Tuning an antibody against a bacterial lipoyl-binding domain

A lysine flanked by methionines sits on a loop at this site on the target, a bacterial lipoyl-binding domain-containing protein. Elsewhere the site offers leucines, valines, a proline and several acidic side chains. The binder is an antibody Fv, numbered sequentially along each chain. All structures and binding effects here come from computation and should not be taken as experimental findings.

Target: MGRVALEGAALSLRAPMPGLVLRVLVAEGEQVHPGRPLVVIEAMKMENELRAAGAGLVRRVLVAPGDAVEKGALLVELGPGAR

Starting antibody: VH: QVQLVQSGAEVKKPGSSVKVSCKASGGSLTYYNVGWVRQAPGQGLEWVGSVFFIVDQANYARKFQGRVTITADKSSNIAYMELTSLRFEDTAVYYCARIGNYNPYTGESTARHALDVWGQGTTVTVSS VL: QSALTQPPSASGSPGQSVTISCTGTYNDIGYNDYVSWYQQHAGKVPKLMIFEVSKRPSGVPDRFSGSKSGNTASLTVSGLQAEDEADYYCSSRVGSTTIYVFGGGTKLTVL

Folding the sequences together gives this model.
């Protein structure tokens, strides 16, 4: 139906809250599965591990350690996963 | 208003090391990266590397890998750059600069992803 | 051997516009929008003029503008004034790293 064909942009990782990027756990070109940790941010004095919502190919990583981000900021752009 | 003040000029012999300090006043560097940029006489700006203060984690330009160490002391608000095995071509002015950021706790934003506050520069002369 | 290519010089008369190009690879410029431009008068510390391709810090006049197309960023200085005579450097963050690269610099002369 649409589950396998979901657009990478819909599965792309955006910041759910403002925070400071502590670590980036993926690189451009990697295949990821649902639940794969992608980025760690510090928010509210706590580390938050942000995970892939579905399978996909990492097209771009828009952040690096030390970047502060607003809510909704694009962190990792995902494309359709390899078949 | 953040200001960066660097240590004084150094004259060094080839093969020795230099350590330059960069102290911030008027604001904390904790949530920032601090970069180091050098400029040889009559030449352009060249990236050396940076340090992310909150975790004291550095990243270096490939040209300097193995010869440079960049560290942060967030309690004193000071960054350091140490360059070893000095050569004549290392003669340059060495600048520290803050990389602008967004403050997630206040919502204040500085000039992000750019060197928005610069130190005055430290002249390092490598001479026999 | 700068990673970004700029023309070594540019010139214009007072009141004219000058555009300075900055070309790199996809990974240097096309990957993200983290291009910045710096002005350096002789003997002075560099000053940030443009960040995130086209944004101006407070205090920078609007006659300074920036843009990017593909792997080429541009700084345009309109309404040239004598005090604009300086060296101009582009910079960009490489890919998803915290590594920055600079252009070789452009000496802008106001005729």
């Amino acid at each position: 139906m649409g589950r396998v064909a979901l657009e990478g942009a819909a599965l792309s990782l955006r910041a759910p809250m403002p925070g400071l990027v502590l670590r980036v756990l993926v690189a451009e070109g990697e295949q990821v599965h649902p639940g794969r940790p992608l980025v760690v941010i510090e928010a509210m004095k706590m580390e938050n591990e942000l995970r892939a919502a579905g399978a996909g190919l990492v097209r771009r990583v828009l952040v690096a350690p030390g970047d502060a981000v607003e809510k909704g900021a694009l962190l990792v752009e995902l494309g359709p996963g390899a078949r | 208003q953040v200001q960066l003040v660097q240590s004084g000029a150094e004259v060094k012999k080839p093969g020795s090391s230099v350590k330059v300090s960069c102290k911030a006043s008027g604001g904390s560097l904790t949530y920032y990266n601090v970069g180091w940029v050098r400029q040889a006489p009559g030449q352009g700006l060249e990236w050396v590397g940076s340090v992310f203060f909150i975790v004291d984690q550095a990243n270096y330009a490939r040209k300097f890998q193995g010869r440079v160490t960049i560290t942060a002391d967030k309690s004193s608000n000071i960054a350091y750059m140490e360059l070893t095995s000095l050569r004549f071509e290392d003669t340059a002015v060495y600048y520290c600069a803050r990389i602008g950021n967004y403050n997630p706790y206040t919502g204040e934003s500085t000039a992000r992803h750019a060197l928005d506050v610069w130190g005055q520069g430290t002249t390092v002369t490598v001479s026999s | 051997q700068s990673a970004l290519t700029q023309p070594p010089s540019a010139s214009g008369s007072p009141g004219q516009s000058v555009t300075i190009s900055c070309t790199g690879t996809y990974n240097d410029i096309g990957y993200n929008d983290y291009v910045s431009w710096y002005q350096q008068h002789a003997g002075k510390v560099p000053k940030l003029m443009i960040f995130e391709v086209s944004k101006r810090p407070s205090g920078v006049p609007d006659r300074f503008s920036g843009s990017k197309s593909g792997n080429t960023a541009s700084l345009t200085v309109s309404g040239l004034q004598a005090e604009d005579e300086a060296d101009y450097y582009c910079s960009s963050r490489v890919g998803s790293t915290t590594i920055y690269v600079f252009g070789g610099g452009t000496k802008l002369t106001v005729l």

Each round alters the parent sequence, meaning the best design so far.

What happens in round 1, with heavy-chain F52N/N101K and light-chain R93N/S96V?

Prediction: Computed binding goes down sharply, and the antibody finds no reliable pose. In the parent, heavy-chain Phe52 lies against target Leu20, Leu22, Pro65 and Gly66, while Asn101 hydrogen-bonds to the backbone of target Gly66 and Ala68. Light-chain Arg93 forms a salt bridge with target Asp67, and Ser96 rests on target Val61. With all these changed together, no single swap can be blamed.

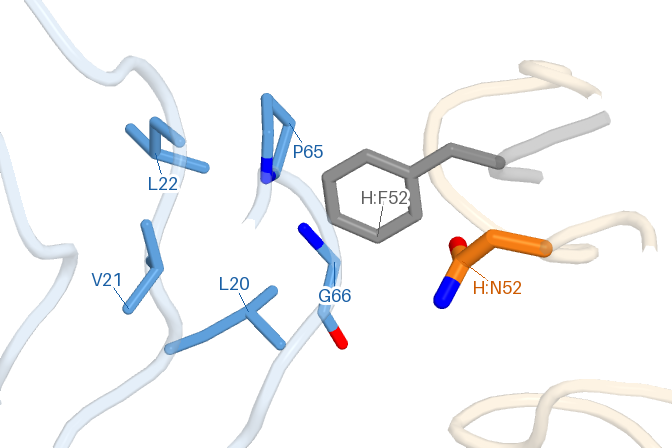
Heavy-chain F52N near target Leu20, Leu22, Pro65 and Gly66, with the old side chain gray, the new one orange and target residues blue. These views use one predicted model apiece and draw its polar contacts as dashes; the text follows the consensus of the predictions, so the two can differ.

How does light-chain S96D fare in round 2?

Prediction: The swap is computed to be unfavorable. Serine sits against target Val61, whereas the aspartate variant has no dependable pose. A larger, charged group may fit poorly beside that nonpolar side chain.

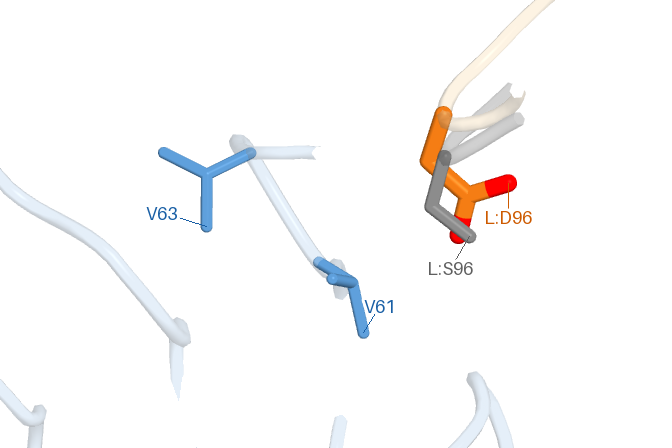
Light-chain S96D beside target Val61 and Val63.

What comes of heavy-chain I54L/N101T/N103S with light-chain T97G in round 3?

Prediction: The design ranks about the same, so the parent stays. Heavy-chain position 54 trades target Leu20 for Leu22, and Thr101 only grazes target Gly66, giving up asparagine's backbone hydrogen bonds. Light-chain Tyr31 also loses its bond to the target's Val61 backbone. The other swaps involve little or no contact. The lost bonds may be dispensable, or offset by other changes.

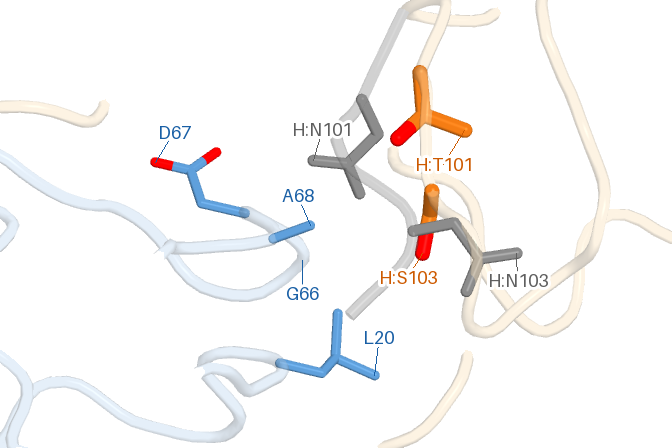
Heavy-chain N101T/N103S near target Gly66, Asp67 and Ala68.

Round 4 tries heavy-chain N33H. What follows?

Prediction: Computed binding holds level, and the swap is not kept. Histidine makes the same hydrogen bond to the target's Pro65 backbone as asparagine, suggesting that either donor serves this CDR-H1 position.

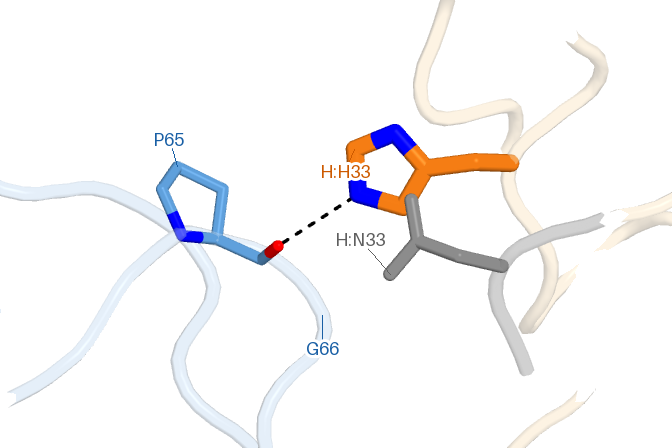
Heavy-chain N33H beside target Pro65 and Gly66.

What about heavy-chain F52M/P104D and light-chain Y26L/S96R in round 5?

Prediction: The design is predicted to bind far worse, with no trustworthy pose. The swaps remove heavy-chain Phe52's ring from its nonpolar patch and put charges where heavy-chain Pro104 meets target Pro18 and Gly19 and where light-chain Ser96 meets target Val61. Light-chain Tyr26 only brushes target Glu28 and Arg60. Their separate effects are unknown.

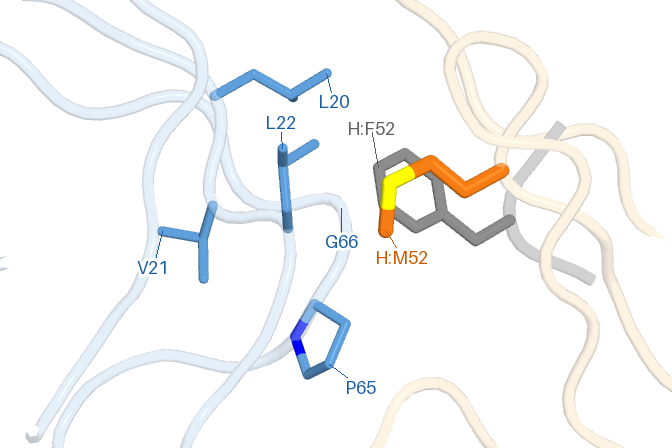
Heavy-chain F52M near target Leu20, Leu22, Pro65 and Gly66.

What does heavy-chain Y102R do in round 6?

Prediction: The modelled interaction gets stronger, and this becomes the parent sequence. The CDR-H3 tyrosine lies along target Ala68, Val69 and Glu70, while arginine only skims Ala68 and Glu70. Elsewhere, heavy-chain Tyr105 gains a hydrogen bond to the target's Lys45 backbone and light-chain Thr98 meets target Pro65, though heavy-chain Arg112 loses its bond to the target's Ala68 backbone. These contacts do not clearly explain the gain, but a positive charge near Glu70 plausibly helps.

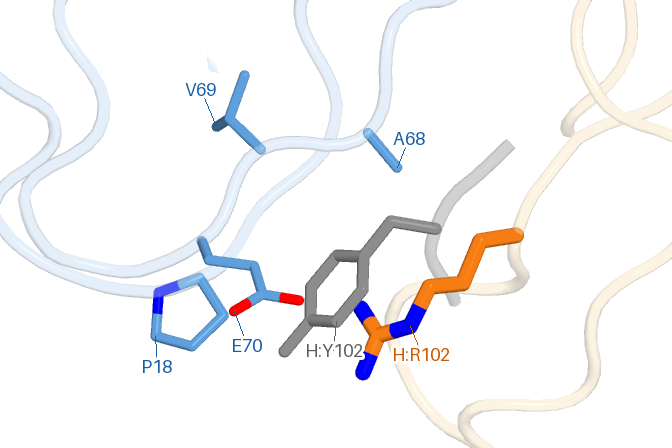
Heavy-chain Y102R near target Ala68, Val69 and Glu70.

Where does round 7 land, with heavy-chain F52I/Q57I/R102Q and light-chain T97D?

Prediction: It ranks worse. Heavy-chain Ile52 keeps target Pro65 and Gly66 but misses both leucines, and Gln102 hydrogen-bonds to target Glu70 without supplying a charge. Heavy-chain position 57 and light-chain position 97 are marginal before and after. Nearby contacts also reshuffle, so reduced leucine coverage and the lost charge are only possible causes.

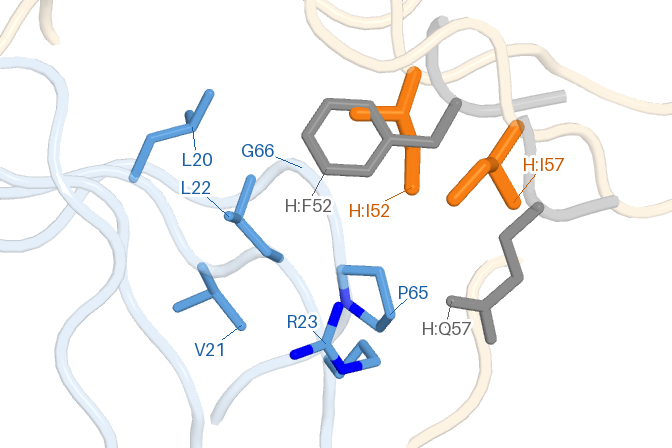
Heavy-chain F52I/Q57I near target Leu20, Leu22, Arg23 and Pro65.

Round 8 combines heavy-chain Y31N/F52L/Y105N with light-chain R93K. What is the result?

Prediction: Computed binding goes down, and the pose shifts. Heavy-chain Asn31 still touches target Leu20, and light-chain Lys93 preserves the salt bridge to target Asp67. However, heavy-chain Leu52 loses both target leucines, and Asn105 drops tyrosine's hold on target Glu42, Met44 and Lys45. The smaller side chains probably lack the reach of the rings they replace.

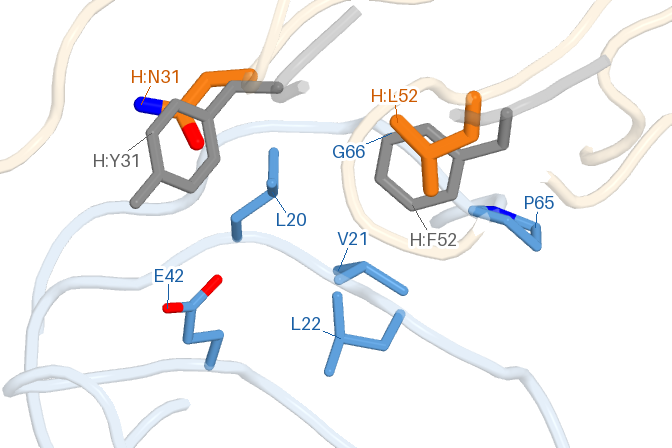
Heavy-chain F52L/Y31N near target Leu20, Leu22, Glu42 and Pro65.

How does heavy-chain H113A compare in round 9?

Prediction: The modelled interaction is essentially unchanged, and the parent stands. Histidine only grazes target Asp67 and alanine makes no lasting contact, so there seems little to lose.

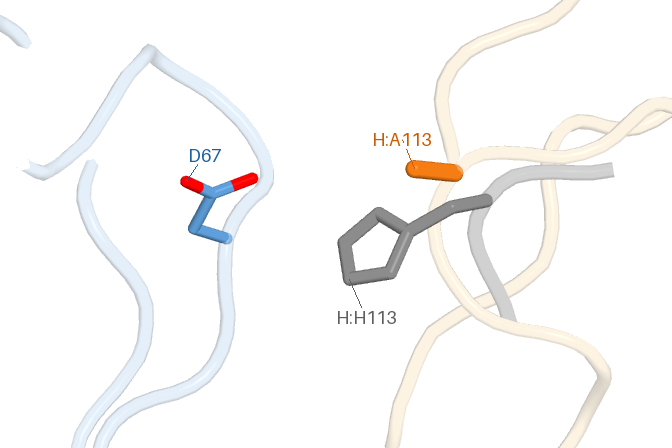
Heavy-chain H113A near target Asp67.

What is the effect of light-chain R93I in round 10?

Prediction: This swap is computed to be strongly unfavorable. Arginine in CDR-L3 pairs with target Asp67; isoleucine cannot, and no reliable pose remains. Since nothing else changes, the salt bridge looks like an anchor. That fits the earlier rounds, where the lysine variant retains a pose and the asparagine variant does not.

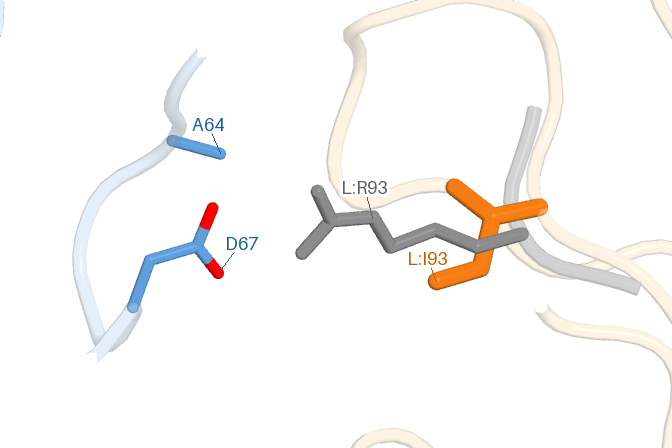
Light-chain R93I laid onto the parent's pose, near target Ala64 and Asp67.

And light-chain Y31R in round 11?

Prediction: The design is predicted to bind better and becomes the parent sequence. By now the CDR-L1 tyrosine only brushes target Val61. Arginine forms a salt bridge with target Glu28 and a hydrogen bond to the Val61 backbone. Its long, positive side chain appears well suited to serving both partners.

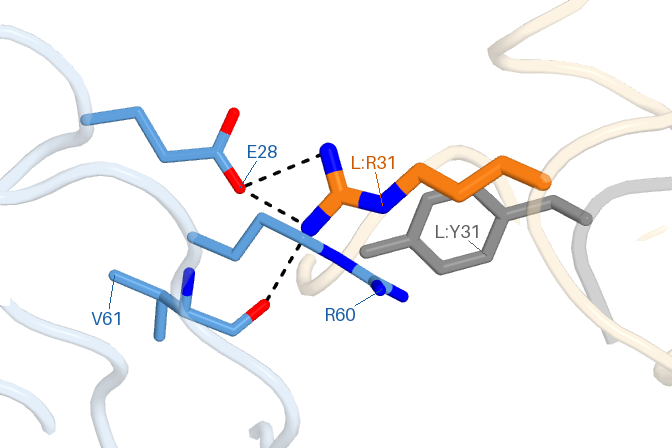
Light-chain Y31R near target Glu28, Arg60 and Val61.

What happens with heavy-chain F52L/R102H/Y105D and light-chain R31E in round 12?

Prediction: The modelled interaction gets weaker. Heavy-chain Arg102, which in this parent forms a salt bridge with target Glu70, gives way to a histidine that just grazes target Ala68. Light-chain Glu31 loses target Glu28 and Val61, perhaps through charge repulsion, and heavy-chain Leu52 loses target Leu20. Heavy-chain Asp105 gains a salt bridge with target Lys45 but abandons Glu42. That bridge and added light-chain Ser96 contacts with target Val61 and Val63 apparently fail to compensate.

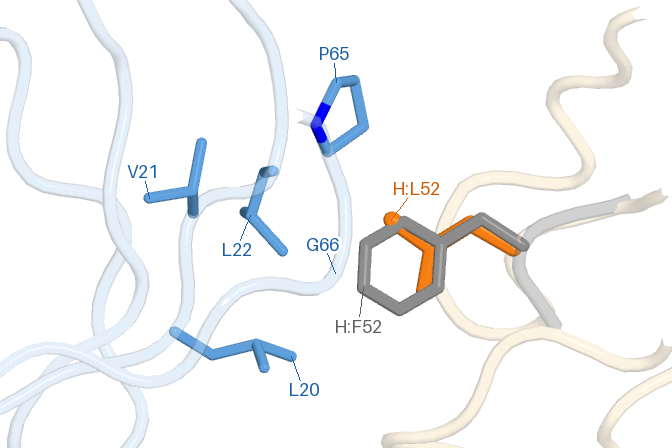
Heavy-chain F52L near target Leu20, Leu22, Pro65 and Gly66.

Round 13 tests light-chain Y34K. How does it do?

Prediction: It ranks level with the parent and is set aside. Tyrosine makes only glancing contact with target Leu62, and lysine has no steady partner, so the position seems to contribute little.

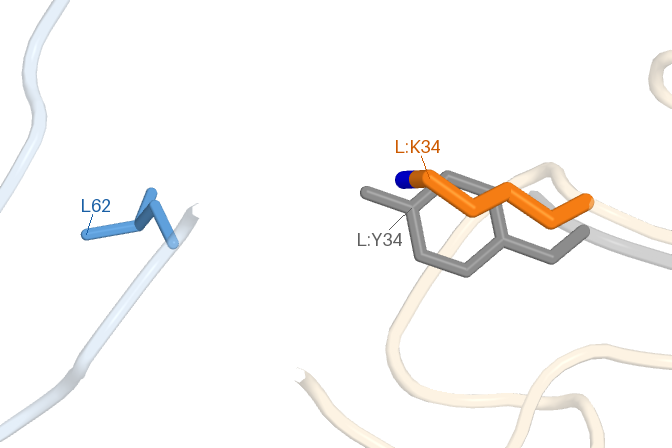
Light-chain Y34K near target Leu62.

What comes of heavy-chain I54H/D56G/S109T with light-chain Y34K in round 14?

Prediction: Computed binding goes up, and all the swaps enter the parent sequence. Heavy-chain Ile54 only skims target Leu20, Leu22 and Glu42, whereas histidine settles against Glu42 and hydrogen-bonds to it. Heavy-chain Gln57 now meets target Pro65, and Pro104 meets target Leu20. The other swapped residues make no steady contact, and Y34K alone was neutral. His54 is a plausible contributor, but no variant isolates it.

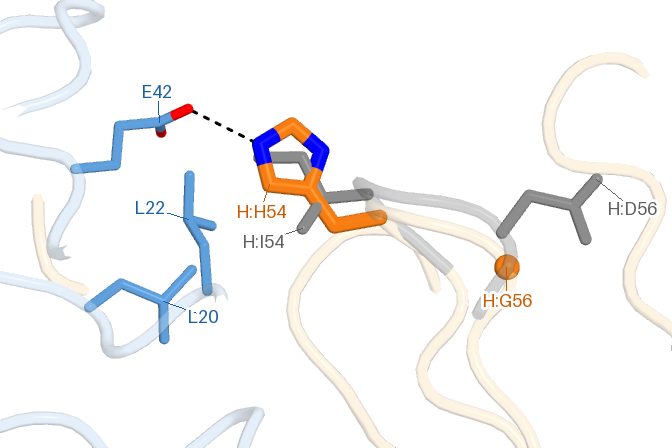
Heavy-chain I54H/D56G near target Leu20, Leu22 and Glu42.

What does heavy-chain N101G do in round 15?

Prediction: Computed binding stays about where it was, so the parent is retained. Glycine loses asparagine's hydrogen bond to the target's Gly66 backbone. As round 3 suggested, that bond seems dispensable.

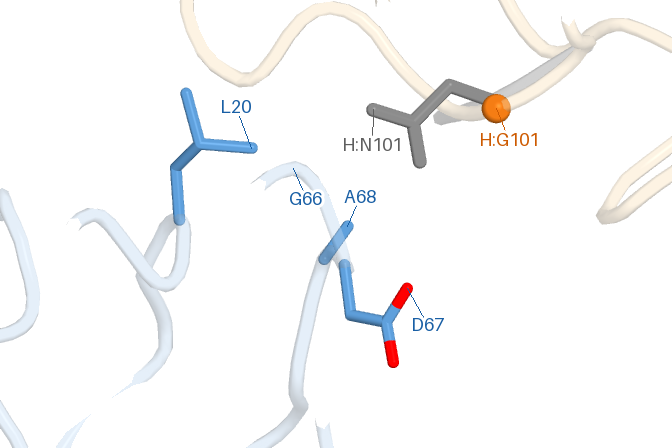
Heavy-chain N101G near target Gly66, Asp67 and Ala68.

Which design is best overall?

The round 14 design, carrying heavy-chain I54H/D56G/Y102R/S109T and light-chain Y31R/Y34K, is predicted to bind far better than the start. Its modelled interface is moderately confident.

Final antibody: VH: QVQLVQSGAEVKKPGSSVKVSCKASGGSLTYYNVGWVRQAPGQGLEWVGSVFFHVGQANYARKFQGRVTITADKSSNIAYMELTSLRFEDTAVYYCARIGNRNPYTGETTARHALDVWGQGTTVTVSS VL: QSALTQPPSASGSPGQSVTISCTGTYNDIGRNDKVSWYQQHAGKVPKLMIFEVSKRPSGVPDRFSGSKSGNTASLTVSGLQAEDEADYYCSSRVGSTTIYVFGGGTKLTVL

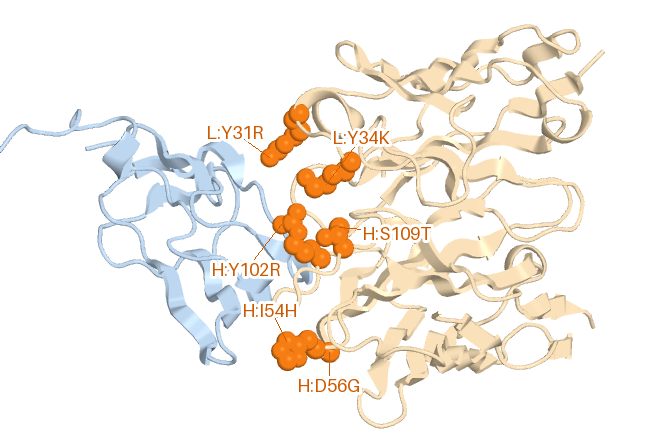
The final complex, with the target pale blue, the antibody pale orange and side chains that differ from the start as orange spheres.

What does this target want from a binder?

The predictions favor positive side chains facing its acids: light-chain Arg93 at target Asp67, light-chain Arg31 at Glu28 and heavy-chain Arg102 at Glu70. They also favor heavy-chain Phe52 across the target's Leu20, Leu22, Pro65 and Gly66 patch, Tyr105 reaching target Glu42 and Lys45, and a hydrogen-bonding His54 beside Glu42, although evidence for these comes only from combined swaps. Light-chain Ser96 seems best left small and uncharged against target Val61.

Heavy-chain positions 101 and 113 and light-chain position 34 look tolerant, and heavy-chain position 33 accepts histidine. The predictions argue against removing the positive charge at light-chain 93, placing an acid at light-chain 96 and, less certainly, placing an acid at light-chain 31 or replacing the rings at heavy-chain 52 and 105.